# Editing a minibinder against DNA polymerase III subunit psi

The target is DNA polymerase III subunit psi from Bacteroidota, possibly a single domain of it.

Target sequence: MTESADSIFTEELYQIRPLPTVVLTKPWKEVSQAEQELLARIITALKFSMDGISIIYQDKLDLSALPVKPEKVIYFGALPAGLAHYEHIEAQGVSLVASEELEQLLTNDPARKRLWTALKQLFSI

Starting binder sequence: QNNSSYFDPEENRRQIERIIKRIRELGDPELAEEIRRAMEEVSDRSLYNFLVFAEILLKKAEREAAQ

Backbone model:
């Protein structure tokens, strides 16, 4: 099929995976080394580099305040009532997973496992 | 369609109005009114974020109605 041949060349030259946008609720200078290392382990497990992702501080999640429309969002923080952590949701072309804050994850193995399950869904792993 | 609404507050408002109507049709007029009241306090700059939130609530209401 001609589409298969074109797809092969396209995939070799233009295989682009959406990078995650990470939203944190405190400024990076207030994120502890342990929290930064946990985030780095998560990002590496997803097969991304910490240097290649966006890490954005917002005291409250606001997808309208990002520099470009996000595609994949990982939010660490409190959610408004009616929403749930550790669910993969899609709305308006945005795929999102919300987690408790990194500080809370440091000592909460069940929460880290729930997050990983949701992130596998977010990135189709 | 969804990409154009990211920067278009009038289109974002129209979509939120449709979501409110849909939630009311699903039998939750109290939630629909809460969303409408909250929308009135949201600036044009934050309407996309509000729209994402409202759609998530609609999807939850649709899931519950299907049970």
């Amino acid at each position: 099929m001609t589409e298969s041949a074109d797809s092969i060349f396209t995939e070799e030259l233009y295989q682009i995976r959406p990078l995650p946008t990470v939203v944190l609720t405190k400024p990076w200078k207030e994120v502890s080394q342990a929290e930064q290392e946990l985030l780095a382990r998560i990002i590496t497990a997803l097969k991304f580099s910490m240097d290649g992702i966006s890490i954005i501080y917002q005291d409250k999640l606001d997808l309208s305040a990002l520099p470009v429309k996000p595609e994949k969002v990982i939010y660490f923080g409190a959610l408004p009532a009616g929403l749930a952590h550790y669910e993969h949701i899609e709305a308006q072309g945005v795929s999102l997973v919300a987690s408790e804050e990194l500080e809370q994850l440091l000592t909460n193995d069940p929460a880290r496992k729930r997050l990983w399950t949701a992130l596998k869904q977010l990135f189709s792993i | 369609q969804n990409n154009s609404s990211y920067f278009d507050p009038e289109e974002n408002r129209r979509q939120i109005e449709r979501i409110i109507k849909r939630i009311r049709e699903l039998g939750d007029p109290e939630l629909a009114e809460e969303i409408r009241r909250a929308m009135e306090e949201v600036s044009d700059r934050s309407l996309y974020n509000f729209l994402v939130f409202a759609e998530i609530l609609l999807k939850k209401a649709e899931r519950e109605a299907a049970q």

All structures and binding effects described here are computed, not measured.

## Tyr6→Val

The binder's Tyr6, in a loop, hydrogen-bonds to the backbone of target Leu63 and lies against Val68, Lys69 and Pro70. When valine is introduced here, predicted binding declines, so the starting design remains the baseline. Valine makes no lasting contact, probably because it is too short to reach across.

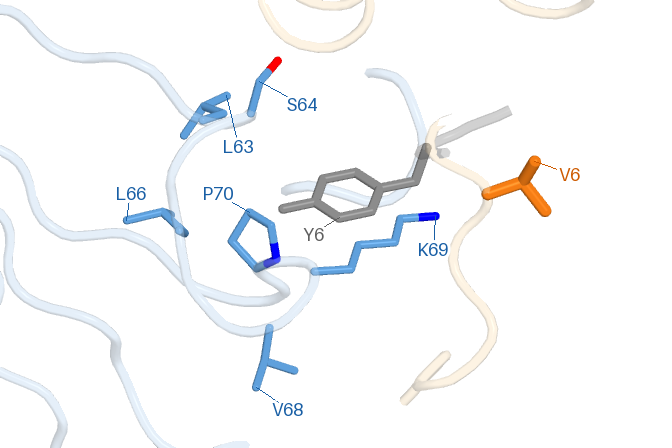
Tyr6→Val, with the old side chain gray, the new one orange and target residues, including Leu63, Val68, Lys69 and Pro70, blue. In every panel, a dashed line is a polar contact in that particular model; a bond that most other predictions lack is treated as absent in the text.

## Glu55→Asn

On binder helix 3, Glu55 rests against target Ala91 and Gln92 and hydrogen-bonds to the latter. With asparagine, predicted affinity is severely compromised. Only the Ala91 contact survives, suggesting that the shorter side chain cannot bring its polar end to Gln92.

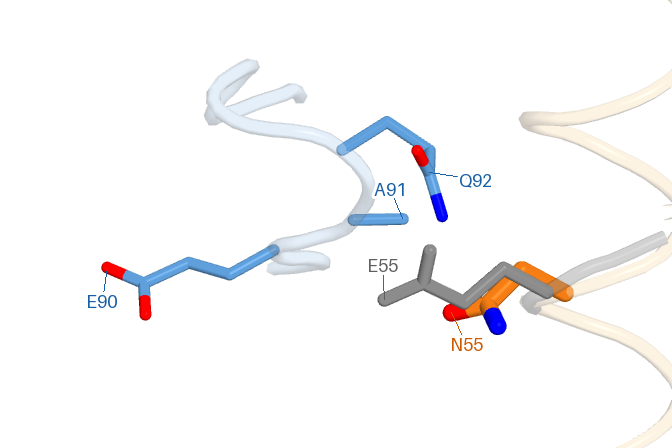
Glu55→Asn beside target Glu90, Ala91 and Gln92.

## Ser5→His + Lys59→Pro

The binder's loop residue Ser5 has no stable partner, while Lys59 in helix 3 hydrogen-bonds to the backbone of target Glu90. With both edits, the candidate likely ranks far below the baseline as a binder. It cannot be placed reliably on the target. Proline lacks an amide hydrogen and may disrupt the helix, though the histidine could also contribute.

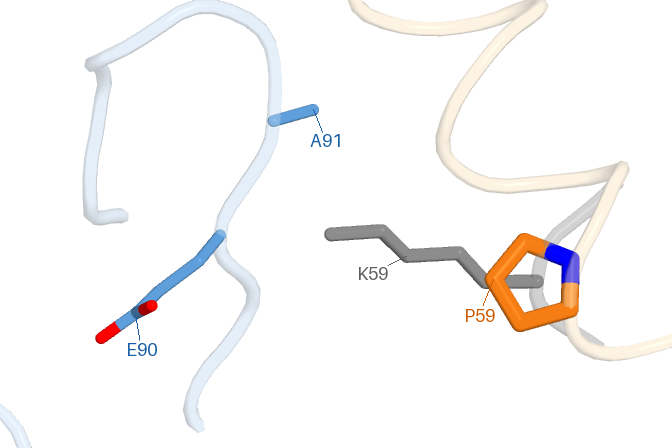
Lys59→Pro near target Glu90 and Ala91.

## Tyr6→Pro

Proline replaces the binder tyrosine that reaches target Leu63 and the stretch from Val68 to Pro70. The modelled grip loosens. Like valine, proline finds no steady partner, and binder Tyr48 also stops leaning on target Gln92. Both substitutions point to a need for tyrosine's reach, ring or hydroxyl.

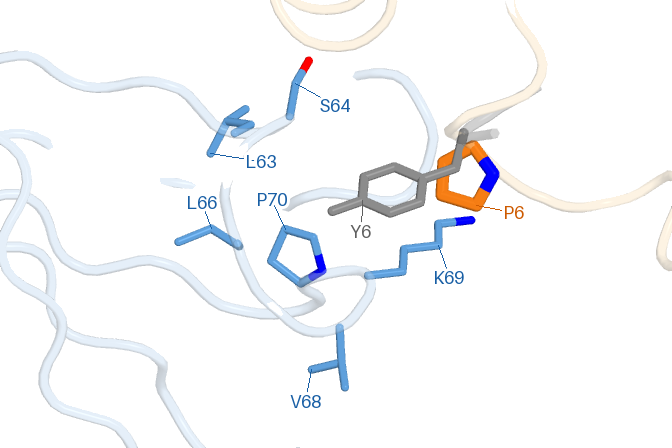
Tyr6→Pro with target Leu63, Val68, Lys69 and Pro70.

## Phe53→Val

Phe53, on binder helix 3, sits against target Pro80 and Leu83. In the valine variant, the interaction is predicted to be strongly disfavoured. Valine only grazes target Ala81, and binder Lys60 loses its hydrogen bond to the target's Gly82 backbone. This nonpolar patch seems to need bulk as well as hydrophobicity.

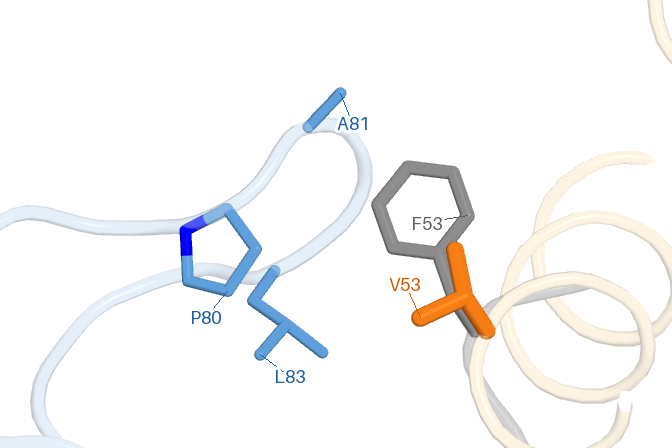
Phe53→Val near target Pro80, Ala81 and Leu83.

## Asn49→Thr

Asn49, on binder helix 3, touches target Asp62, hydrogen-bonds to the Leu63 backbone and uses its own backbone to bond to Ser64. Threonine would seem to leave predicted affinity lower. It keeps the Leu63 bond and nestles against Leu61 and Leu63, but gives up Asp62 and Ser64. Gains elsewhere, including a salt bridge from binder Arg45 to target Asp62, apparently do not compensate.

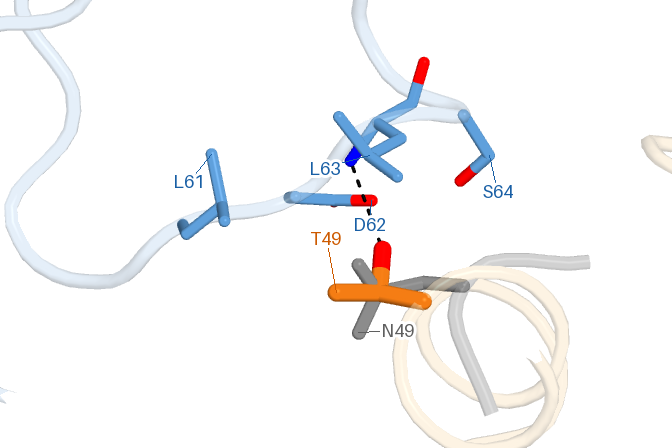
Asn49→Thr beside target Leu61, Asp62, Leu63 and Ser64.

## Tyr48→Thr + Lys59→Val

On binder helix 3, Tyr48 contacts target Leu63, Gln92 and Val94 and bonds to the Gln92 backbone, while Lys59 bonds to the backbone of target Glu90. When both edits enter the baseline, computed binding declines. Thr48 engages only target Ser64, and Val59 leans on target Ile89. Losing the ring's cover over Leu63 and Val94 is a plausible cost, but the edits cannot be separated.

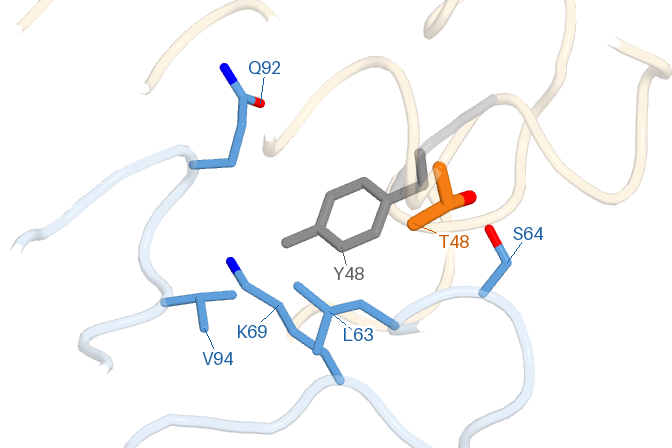
Tyr48→Thr with target Leu63, Ser64, Gln92 and Val94.

## Tyr48→Trp

The same binder tyrosine, lying against target Leu63, Gln92 and Val94, now becomes tryptophan. Predicted affinity is improved, and this candidate becomes the baseline.

The indole keeps those neighbours and extends to target Lys69 and Pro70, as binder Tyr6 leaves Pro70. Its broader surface probably outweighs the lost hydrogen bond to the Gln92 backbone. Elsewhere, binder Ser46 gains a hydrogen bond to target Asp62, and binder Lys60 trades target Gly82 for a salt bridge with Glu87.

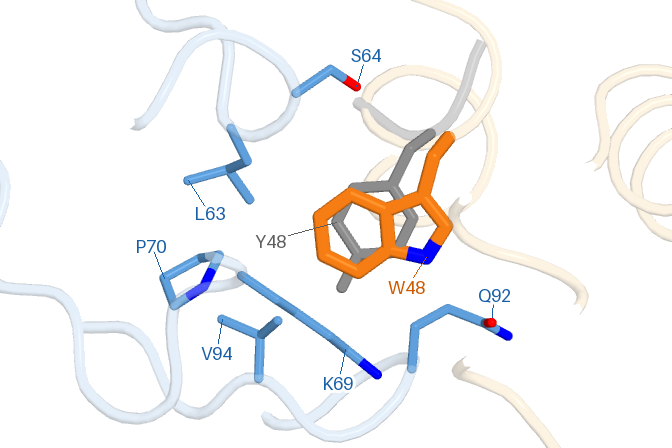
Tyr48→Trp among target Leu63, Lys69, Pro70, Gln92 and Val94.

## Arg45→Glu

In the new baseline, Arg45 on binder helix 3 only brushes target Ser64. With glutamate, the candidate is expected to bind about as well as the baseline, which keeps arginine. Glutamate's contact is equally faint, which may be why reversing the charge matters so little.

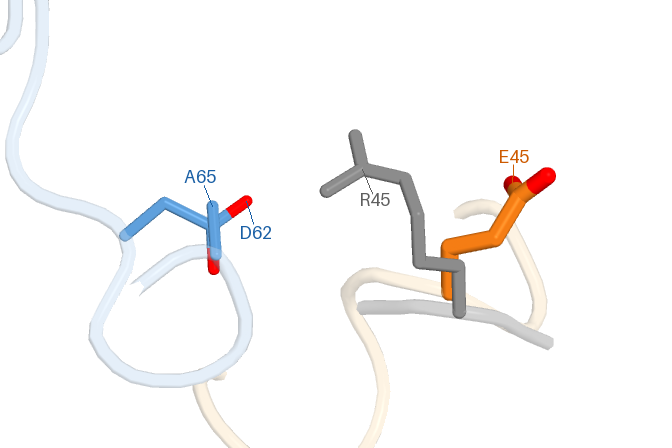
Arg45→Glu near target Asp62 and Ala65.

## Arg45→Gln

Neutral glutamine replaces the same binder arginine at the edge of target Ser64. The modelled grip stays about as it was, and the edit is not kept. Gln45 hydrogen-bonds to Ser64, but through its own backbone, which requires no particular side chain.

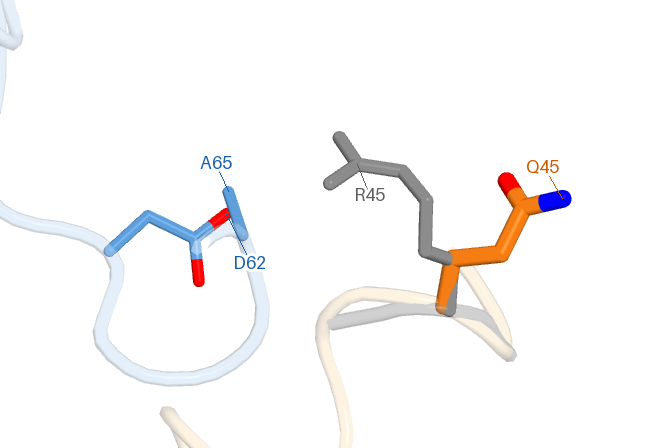
Arg45→Gln near target Asp62 and Ala65.

## Asn49→Thr alongside Trp48

Binder Asn49 now touches both Asp62 and Leu63 of the target, with its bonds to Leu63 and Ser64 intact. Under the threonine variant, the predicted interaction is again disfavoured. Thr49 hydrogen-bonds to Asp62, Leu63 and Ser64, so its own contacts do not explain the decline. Binder Trp48 loses target Pro70, hinting at a less favourable seating of the helix.

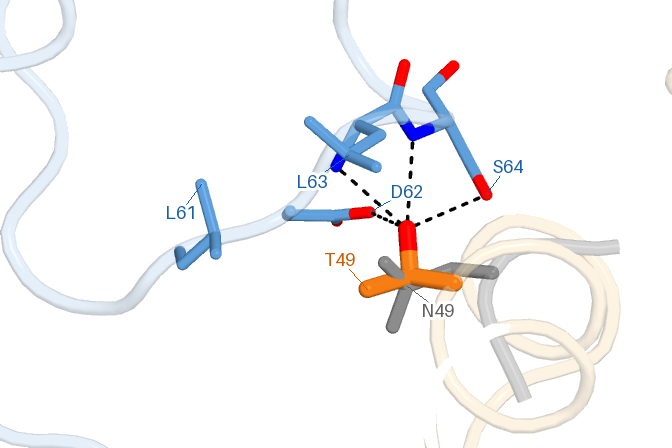
Asn49→Thr with target Leu61, Asp62, Leu63 and Ser64.

## Asn49→Arg

Next, arginine replaces binder Asn49 against target Asp62, Leu63 and Ser64. This appears to leave computed affinity far lower. No trustworthy bound arrangement emerges. Although Asp62 offers an opposite charge, arginine is probably too long for a site so close to the target's backbone.

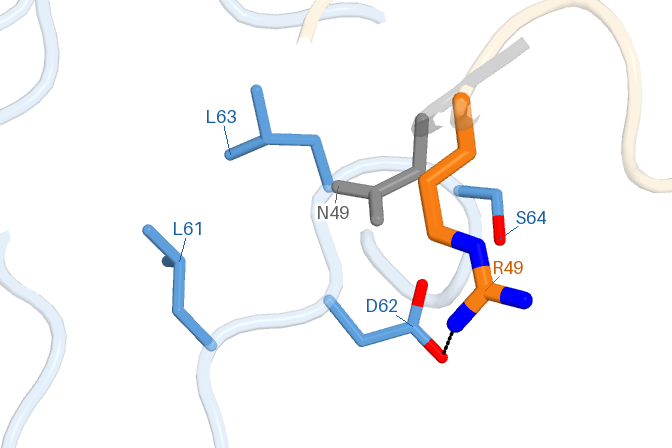
Asn49→Arg beside target Leu61, Asp62, Leu63 and Ser64.

## Ser46→Ala + Ile56→Met

On binder helix 3, Ser46 hydrogen-bonds to target Asp62, and Ile56 fits against target Leu83, Ile89 and Ala91. When alanine and methionine are introduced, predicted binding declines. Ala46 merely skims target Ser64, while Met56 retains isoleucine's partners. The missing hydroxyl is the visible loss, but ordering a flexible methionine may also carry a cost.

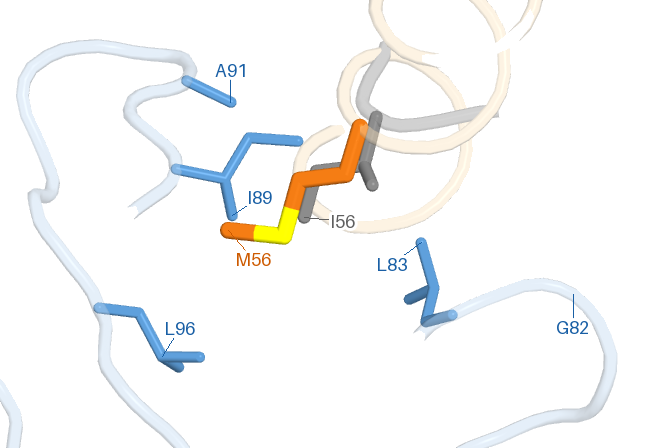
Ile56→Met among target Leu83, Ile89, Ala91 and Leu96.

## Glu55→Gln + Lys60→Leu

Binder Glu55 touches target Ala91 and bonds to Gln92, while Lys60, further along helix 3, pairs with target Glu87. With both charges removed, predicted affinity is badly compromised. Gln55 still touches Ala91 and bonds to both the side chain and backbone of Gln92, whereas Leu60 scarcely reaches target Gly82. The lost salt bridge may matter, as may the charge at position 55; this pair cannot tell us which.

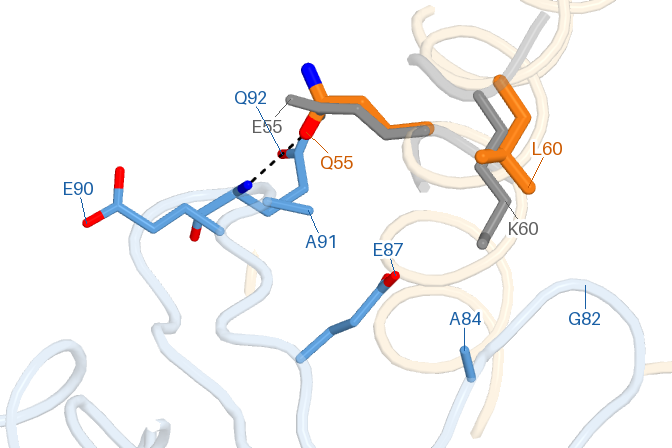
Glu55→Gln + Lys60→Leu with target Gly82, Glu87, Ala91 and Gln92.

## Phe7→Leu + Leu57→Phe

The binder's loop residue Phe7 has no persistent contact, and Leu57 on helix 3 touches target Gly82. With the two exchanged, the candidate is predicted to rank far above the baseline as a binder, and both edits are carried forward.

Leu7 settles against target Ser64, and Phe57 covers target Gly82 and Leu83. Glycine leaves the backbone exposed, which may suit a flat ring. The loop could matter as much, since binder Tyr6 gains a bond to the backbone of target Lys69. The gain comes even though binder Gln15, Ile56 and Lys60 lose contacts with target Gln92, Leu83 and Glu87, respectively, so that salt bridge looks dispensable.

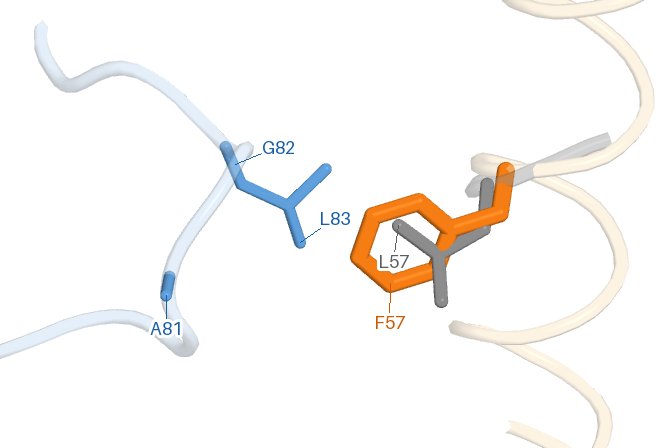
Leu57→Phe beside target Ala81, Gly82 and Leu83.

## Arg45→His

In this baseline, binder Arg45 bonds through its backbone to target Ser64. In the histidine variant, the modelled interaction is essentially unaffected, and arginine stays. His45 makes the same bond, again suggesting that this side chain contributes little.

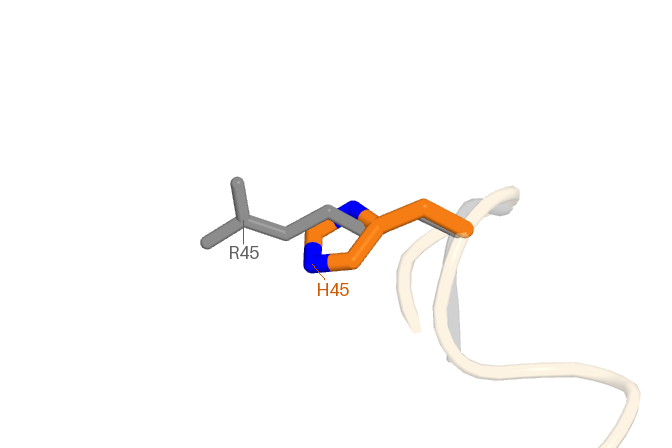
Arg45→His, with no target residue near enough to be drawn.

## Tyr6→Pro + Asn49→Thr

Binder Tyr6 now lies against target Lys69 and bonds to its backbone, while binder Asn49 holds target Asp62, Leu63 and Ser64. Together, the edits would seem to leave predicted affinity much lower. Pro6 touches target Ser64 instead, and Thr49 bonds to Asp62 and Leu63 but loses Ser64. Binder Leu7 and Ser46 also lose their partners. Each edit was unfavourable alone in earlier baselines, so both probably contribute.

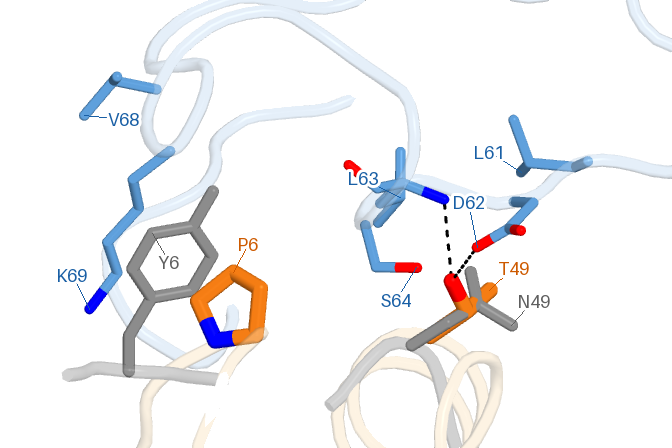
Tyr6→Pro + Asn49→Thr with target Asp62, Leu63, Ser64 and Lys69.

## Val52→Glu + Glu55→Ala

Val52, on binder helix 3, sits against target Leu63 and Gln92; binder Glu55 touches target Ala91 and bonds to Gln92. When both are replaced, expected binding falls sharply, and the binder has no dependable placement. The pair probably pushes a carboxylate against nonpolar Leu63 while removing a hydrogen bond, though neither effect is isolated.

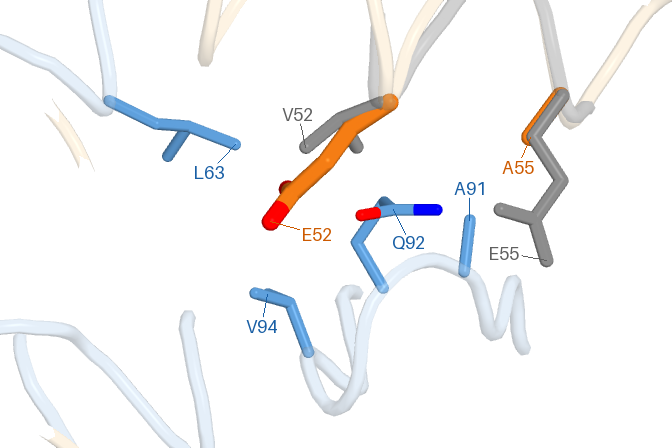
Val52→Glu + Glu55→Ala laid onto the earlier design's pose, with target Leu63, Ala91, Gln92 and Val94.

## Ser46→Tyr + Trp48→His

Binder Ser46 bonds to target Asp62, and binder Trp48 spans target Leu63, Lys69, Pro70, Gln92 and Val94. With tyrosine and histidine, predicted affinity is heavily compromised, and the baseline stands. The complex is too uncertain for contacts to be read. Histidine offers a smaller, more polar ring, and tyrosine may crowd the space that serine occupied.

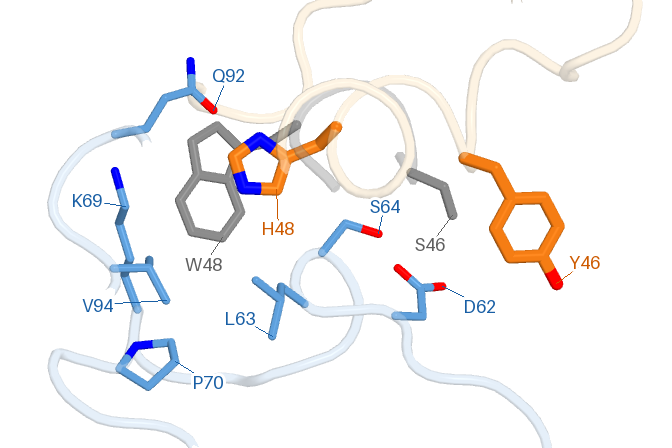
Ser46→Tyr + Trp48→His with target Asp62, Leu63, Lys69, Pro70, Gln92 and Val94.

## Phe7→Leu + Tyr48→Trp + Leu57→Phe

The best design carries these three edits. It is predicted to bind far better than the starting design, and its interface is modelled with confidence.

Final binder sequence: QNNSSYLDPEENRRQIERIIKRIRELGDPELAEEIRRAMEEVSDRSLWNFLVFAEIFLKKAEREAAQ

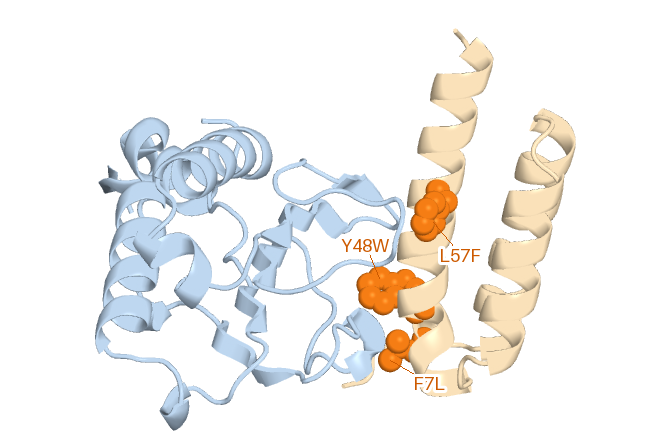
The final complex, with the target pale blue, the binder pale orange and the side chains changed by Phe7→Leu + Tyr48→Trp + Leu57→Phe as orange spheres.

## What this target wants from a binder

The predictions favour an interface carried by binder helix 3, with large rings on a hydrophobic face. Trp48 covers the patch around target Leu63, Pro70 and Val94. Phe53 meets target Leu61 and Leu83, and Phe57 lies over target Gly82 and Leu83. Between the rings, Val52 fits against target Leu63 and Gln92, and Ile56 against target Ile89 and Ala91. In the binder's loop, tyrosine is preferred at position 6, while Leu7 is supported only jointly with Phe57.

Around this face, the predictions favour polar side chains of suitable length, especially Asn49 at the backbone of target Leu63 and Glu55 at target Gln92. Binder Ser46, Lys59 and Lys60 add hydrogen bonds to target Asp62, Glu90 and Gly82, respectively, although none is tested alone. Binder position 45 tolerates every replacement tried.

The predictions argue against shrinking binder residues 6, 53 or 55, and against threonine or arginine at 49. Less directly, paired edits caution against a smaller residue at 48, a charge at 52 and proline within helix 3. Extra hydrogen bonds alone do not ensure better predicted binding.